Side-chain replacements in a minibinder against a Pseudomonas DUF7673 protein

The target was a DUF7673 domain-containing protein from Pseudomonas, possibly a single domain of it: MNIPTHQQLIIAAFLELEEVAYTHSNQGRRAREFLLSFHDNRKVDIFGFVSLDEKLQRCVMLLIESHINSPHCISLIFKSRLIELSNFEDM

The starting design was a minibinder of 86 residues: SRYPIRPLTPEERAEFERLLERIDRLKRQAEEIDSPEAREAHLLLGFLAEIVRLVLAGRWADWGENIENALDEIEAFVERAQREQA

Co-folded model of the target and the binder:
Amino acid sequence: MNIPTHQQLIIAAFLELEEVAYTHSNQGRRAREFLLSFHDNRKVDIFGFVSLDEKLQRCVMLLIESHINSPHCISLIFKSRLIELSNFEDM
Amino acid sequence: SRYPIRPLTPEERAEFERLLERIDRLKRQAEEIDSPEAREAHLLLGFLAEIVRLVLAGRWADWGENIENALDEIEAFVERAQREQA
């Protein structure tokens, strides 16, 4: 059994939220708004997190931790994916 | 699906293996630079290496363009920092 590194956990958390962010659900909208906050610095409604299931809430916590530790990590590493998500939102 | 999973061609696998070698070289360069910016670049290169390893393990399909773009930005930064230290 491989123990995932902290970086692997953060990458997996982004991908979990991204998959949900492309759905037409309340969870999808909340995940999308959260991820796009790393792209365009929008405010995030923390009460929206209660509508995410427990797994997705843990993903949010991991990305917040990553952001505090390295403020440009998510916006640089996932830049092209965030741009694509932004285009989906505008549709 | 939005990100279909497919096996890498031998050419793609070789390309990602070369990217991993490039990342390792840049990490060593960043280790030689005594600045907070170089330490952050080293951390970011660690993230890219993990992503490339996921691609090589077949757990990720459409990541290559993002990896190359991010790596180009980090490399330009490391090279500037190295010149300024000299």

The site was mostly helical. One stretch of the target offered the nonpolar Ile10, Ile11 and Leu15, flanked by Gln7, Gln8 and Glu18. Another ran from a loop at Ser70 through Cys73, Leu76, Ile77 and Phe78 to the polar Lys79, Ser80 and Arg81. The binder faced them with its second and third helices, the connecting loop and its N-terminus. All structures and binding outcomes described here were computed, and none was measured.

The first candidate, Trp63→Tyr, ranked better than the start and became the working design. In binder helix 3, the tryptophan had rested against target Phe78 and Arg81. The smaller tyrosine found no lasting partner, although binder Trp60 now reached Phe78. These contacts did not readily explain the improvement.

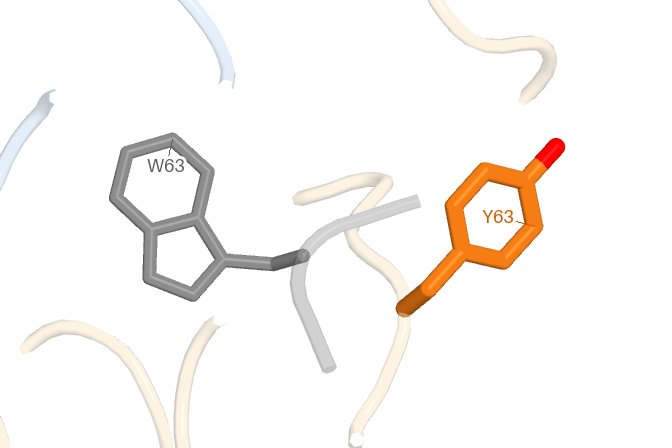
Trp63→Tyr, with the old binder laid onto the new pose and no target residue near enough to draw; close-ups show old side chains in gray, new ones in orange and target residues in blue. Throughout, dashed lines are the polar contacts of just the one model drawn; some don't hold up in repeat predictions, and the text doesn't count them.

Phe47→Gly was predicted to bind far more weakly and was set aside. From helix 2, the ring had spanned both stretches of the site, touching target Gln7, Ile10, Ile11, Cys73 and Ile77. With glycine the binder could not be placed reliably, probably because nothing filled that largely nonpolar space.

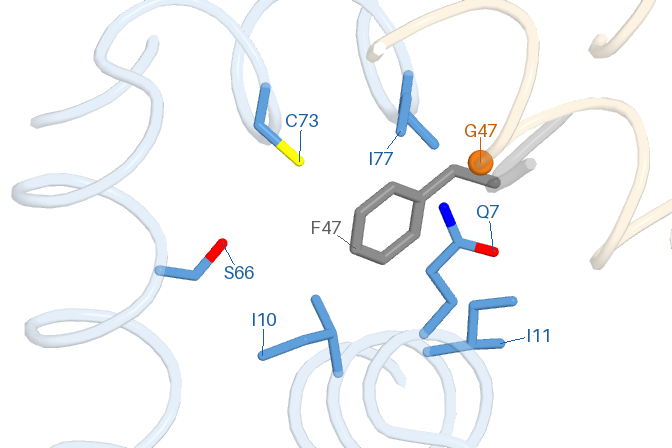
Phe47→Gly, with target Gln7, Ile10, Ile11, Cys73 and Ile77.

Ile51→Val with Trp60→Leu ranked far better and became the working design. In helix 2, valine preserved the contact with target Ile11. In the loop, leucine touched only target Leu15, whereas tryptophan had also reached Ile11, Phe78 and Arg81. Meanwhile binder Tyr63 settled against target Arg81, and binder Leu54 against target Ile11. Less bulk may have let these neighbors fit, but neither replacement could be credited alone.

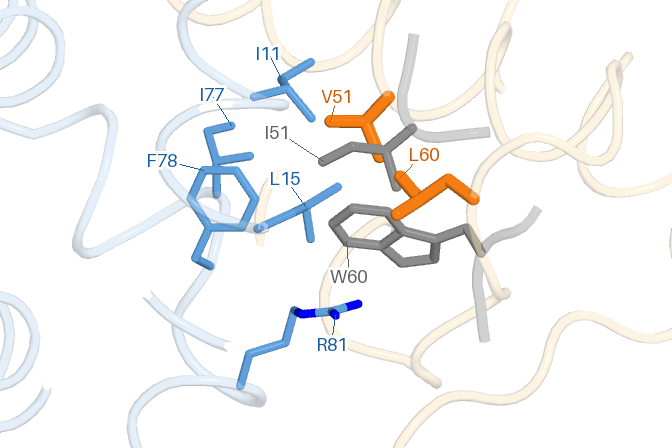
Trp60→Leu and Ile51→Val, with target Ile11, Leu15, Phe78 and Arg81.

Leu43→Gln with Tyr63→Leu ranked far worse than this new working design. Position 43, in helix 2, only grazed the target with either side chain. Leu63 still lay against target Arg81 but lacked the hydrogen bonds that Tyr63 had made to the target's Ile77 backbone and Ser80. Binder Asn66 also lost a bond to Ser80, suggesting a disturbed polar network.

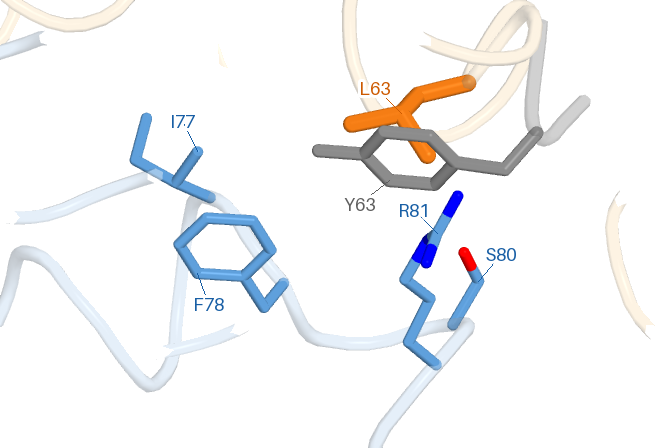
Tyr63→Leu, with target Ile77, Phe78, Ser80 and Arg81.

The candidate carrying Glu40→His and Val51→Leu was predicted to bind more weakly and was dropped. In helix 2, histidine formed a hydrogen bond to target Ser70, which glutamate had only brushed, and leucine reached target Phe78 as well as Ile11. Both positions gained contacts, leaving the decline unexplained.

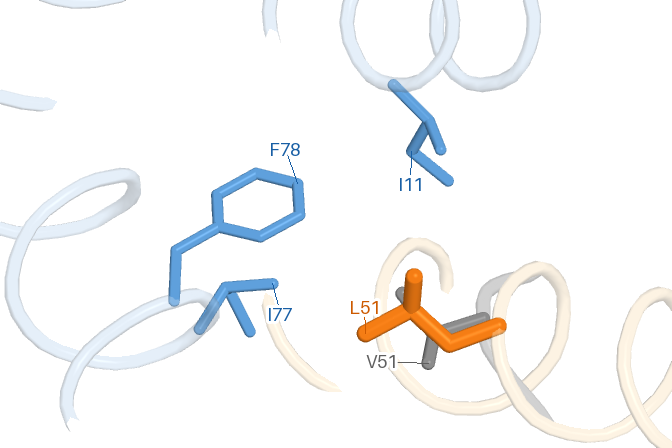
Val51→Leu, with target Ile11, Ile77 and Phe78.

Glu50→His with Glu73→Tyr ranked far worse. Binder Glu50, in helix 2, had touched target Gln7 and hydrogen-bonded to Gln8, while binder Glu73, in helix 3, had lain against target Leu76. No dependable arrangement of the complex emerged. Rings may have fitted these edges less well than flexible acidic side chains.

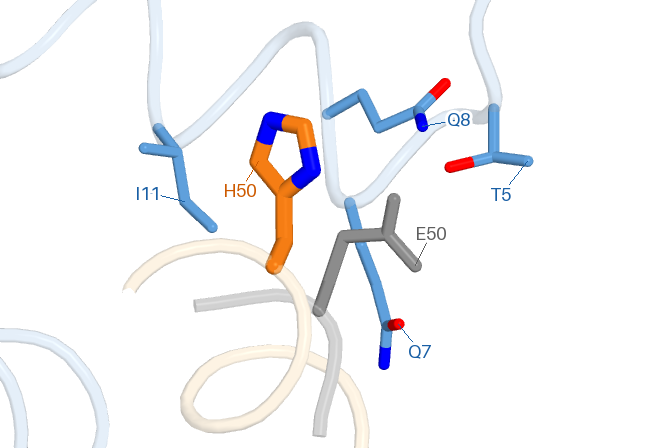
Glu50→His, with target Thr5, Gln7, Gln8 and Ile11.

With Phe47→Asn and Leu54→Lys, the binder was predicted to bind far more weakly. The phenylalanine had covered target Gln7, Ile10 and Cys73, and the leucine, farther along helix 2, had met target Ile11. The new binding geometry was uncertain, but an amide and a charged amine were plausibly poor partners for so much hydrocarbon.

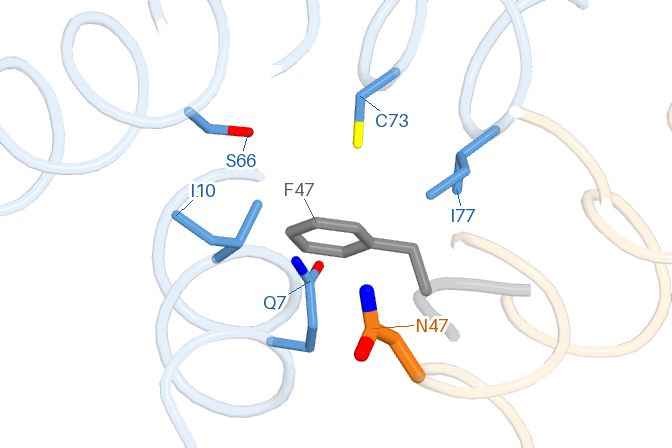
Phe47→Asn, with target Gln7, Ile10, Cys73 and Ile77.

Phe47→Gly, now made in the design bearing Val51 and Leu60, ranked far worse. The ring's packing gave way to glancing approaches to target Gln7, Ile11 and Ile77. Binder Leu48 also lost its contact with Ile77, suggesting that the damage spread beyond the vacated space.

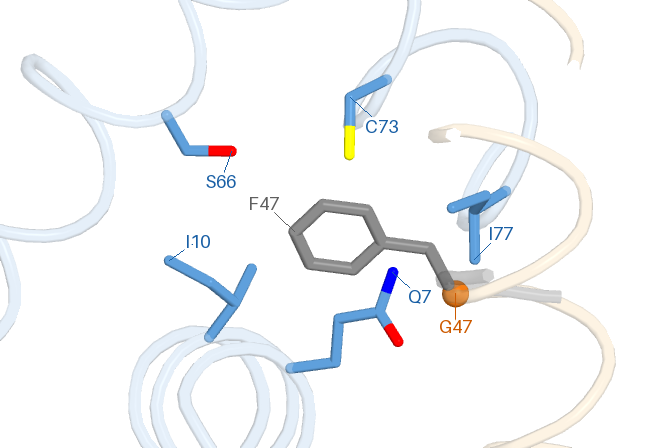
Phe47→Gly, with target Gln7, Ile10, Ser66, Cys73 and Ile77.

Asp62→Gly ranked worse. Neither residue made a steady target contact from this loop position. Nearby, however, binder Tyr63 left target Arg81, and binder Asn66 traded hydrogen bonds to the target backbone at Leu76 and Lys79 for bonding at Ile77. A flexible glycine may have loosened the entry into helix 3.

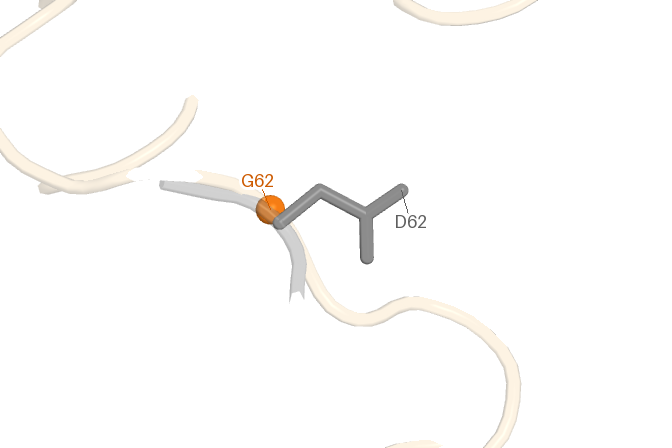
Asp62→Gly, with no target residue near enough to draw.

Glu50→Leu with Leu60→Ser was predicted to bind far more weakly. The complex could not be modelled with confidence, so only the old contacts offered clues. Leucine could not reproduce the glutamate's hydrogen bond to target Gln8, and a small polar serine was unlikely to cover target Leu15 as Leu60 had.

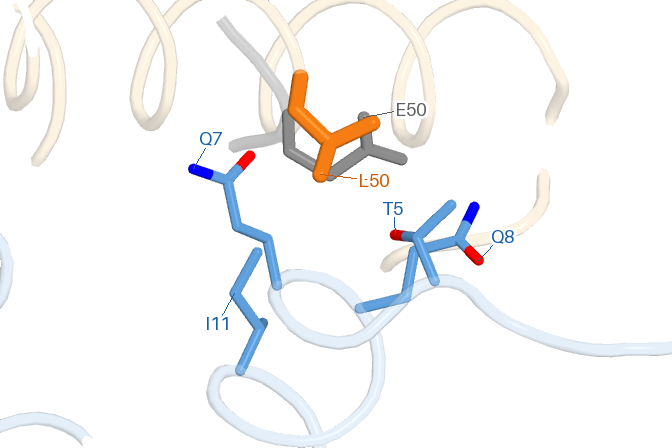
Glu50→Leu, with target Thr5, Gln7, Gln8 and Ile11.

The pair Ala61→Asp and Asn66→Trp ranked far worse. Loop position 61 gave up only a faint contact with target Arg81. In helix 3, Asn66 had hydrogen-bonded to target Ser80 and to the backbone of Leu76, Lys79 and Ser80, whereas tryptophan merely skimmed Ser80. Losing the compact amide, which can both donate and accept hydrogen bonds, seemed the likelier cause.

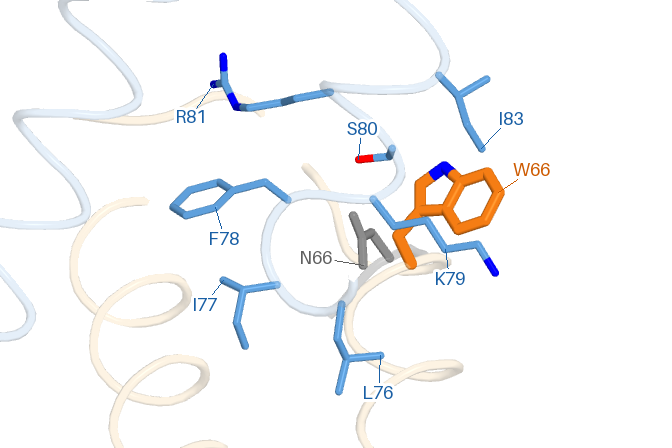
Asn66→Trp, with target Leu76, Ile77, Lys79, Ser80 and Arg81.

Asn66→His with Ala70→Leu ranked worse, again leaving the working design unchanged. Histidine bonded to the target backbone at Leu76 and Ile77 but gave up the asparagine's links to Lys79 and Ser80. One turn along helix 3, leucine touched target Ile77 in addition to the alanine's partner, Leu76. The added packing apparently did not offset what was lost.

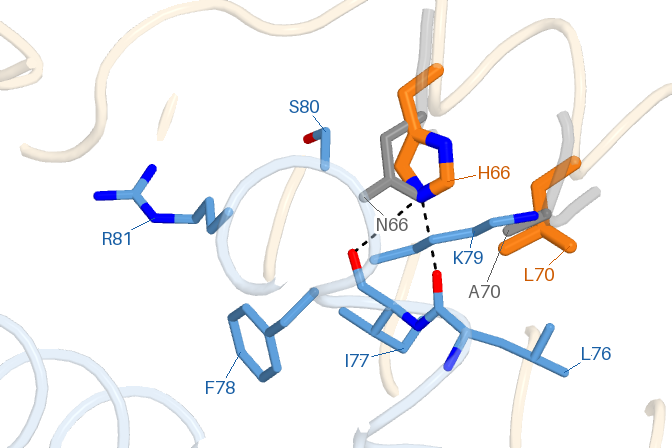
Asn66→His and Ala70→Leu, with target Leu76, Ile77, Lys79 and Ser80.

Leu44→Ala with Val51→Ile was predicted to bind more tightly and became the working design. In helix 2, Leu44 had pressed against target His72 and Cys73, while alanine only brushed Cys73, Leu76 and Ile77. The restored Ile51 kept target Ile11 and added Phe78. Binder Tyr3 also gained contact with target Leu15 and a hydrogen bond to Glu18. Shifting bulk along the helix may have improved its seating, although the two effects were not separated.

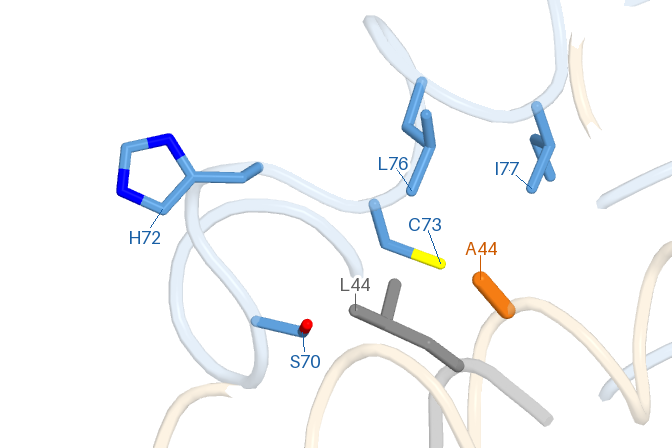
Leu44→Ala, with target Ser70, His72, Cys73, Leu76 and Ile77.

Against that design, Glu50→Ile with Asp62→Gly ranked worse. Isoleucine lay against target Gln7, Gln8 and Ile11 but could not keep the glutamate's hydrogen bond to Gln8. Binder Asp62 had by now formed a salt bridge with target Arg81, which glycine removed. Either polar loss could have contributed.

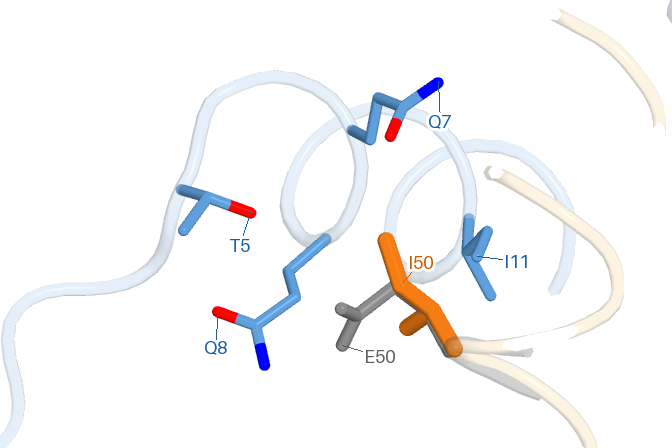
Glu50→Ile, with target Thr5, Gln7, Gln8 and Ile11.

Phe47→Gly, made in the design bearing Ala44, was predicted to bind more weakly. The ring had engaged target Gln7, Ile10, Ile11, Cys73 and Ile77, a surface that glycine scarcely reached. The penalty was milder than before, but it again pointed to a need for nonpolar bulk here.

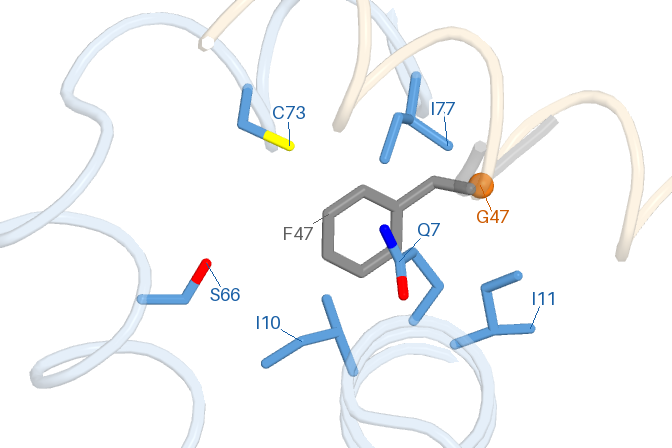
Phe47→Gly, with target Gln7, Ile10, Ile11, Cys73 and Ile77.

The candidate combining Leu48→Ile and Glu50→Ile ranked worse. Either isomer at position 48 in helix 2 touched target Ile77, while Ile50 again exchanged the hydrogen bond to target Gln8 for packing. Binder Tyr3 and Tyr63 both lost target Leu15. The missing bond was a plausible cause, though so was adding two β-branched residues to a helix.

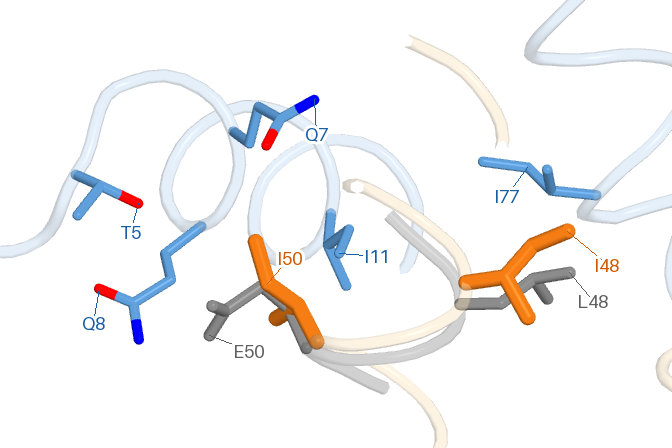
Glu50→Ile and Leu48→Ile, with target Gln7, Gln8, Ile11 and Ile77.

Phe47→Ser with Asn66→Tyr was predicted to bind far more weakly. Of the ring's partners, serine retained only target Ile77. Tyrosine stayed against target Ser80 and Arg81 and hydrogen-bonded to Glu84, but forfeited the asparagine's bonds to the target backbone at Ile77, Ser80 and Arg81. The nonpolar center and the polar edge had probably both suffered.

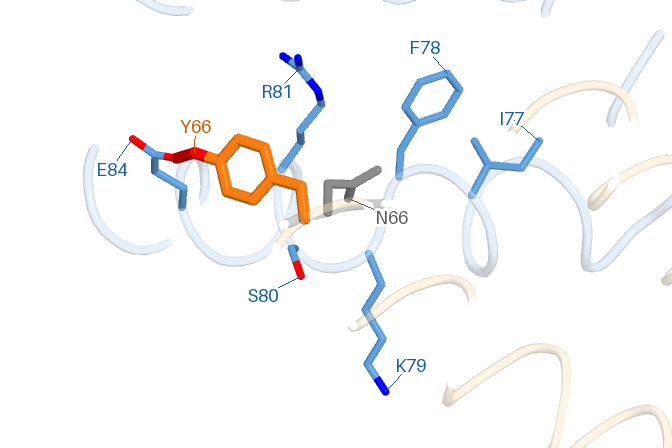
Asn66→Tyr, with target Ile77, Ser80, Arg81 and Glu84.

Asp62→Gly, made alone in the same working design, ranked far worse. The salt bridge to target Arg81 disappeared, binder Tyr3 lost target Leu15 and Glu18, and binder Tyr63 also left Leu15. Because glycine had been unfavorable even before the bridge existed, aspartate probably supported the loop's shape as well as supplying charge. The contacts did not explain why the penalty had been smaller alongside Glu50→Ile.

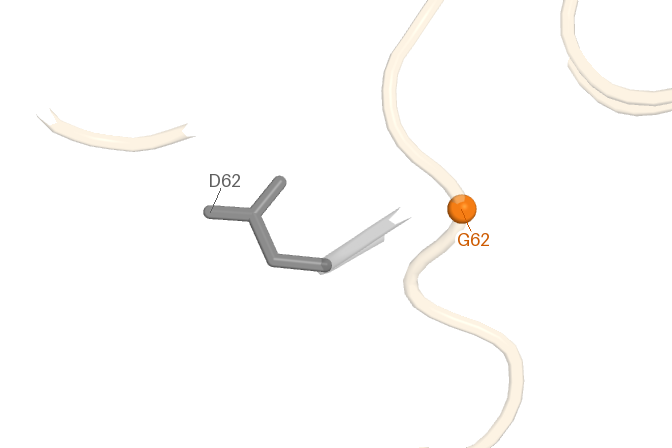
Asp62→Gly, with the old binder laid onto the new pose and no target residue near enough to draw.

The best design overall carried Leu44→Ala, Trp60→Leu and Trp63→Tyr, with position 51 back at isoleucine. It ranked far better than the start, and its interface was predicted with confidence.

Its sequence was: SRYPIRPLTPEERAEFERLLERIDRLKRQAEEIDSPEAREAHLALGFLAEIVRLVLAGRLADYGENIENALDEIEAFVERAQREQA

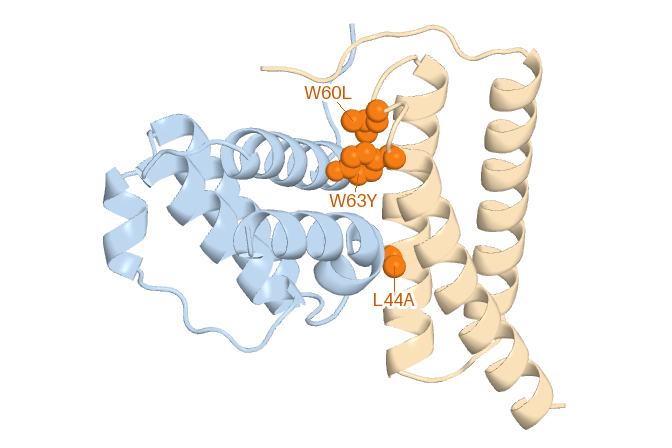
The whole final complex, with the target in pale blue, the binder in pale orange and the changed side chains Ala44, Leu60 and Tyr63 as orange spheres.

Against this target, the predictions favored a nonpolar center built around an aromatic ring at binder position 47, spanning target Ile10, Ile11, Cys73 and Ile77. Aliphatic side chains accompanied it, with binder Leu48 on target Ile77 and isoleucine or valine at 51 on target Ile11. Moderate size was preferred nearby. Tyrosine ranked above tryptophan at binder position 63 and, in the best design, met target Leu15, Phe78 and Arg81 while hydrogen-bonding to Glu18. Binder Leu60 and Ala44 followed the same trend, though each was favored only as part of a pair.

Around that center, the predictions favored specific polar partners: binder Asp62 in the loop beside target Arg81, binder Asn66 against the target backbone near Ser80, and binder Glu50 facing target Gln8. The evidence for the latter two came only from paired replacements. The models argued against small or polar residues at binder position 47 and glycine at 62 and, less conclusively, against rings at 66, leucine at 63, or trading the carboxylate at 50 for more packing.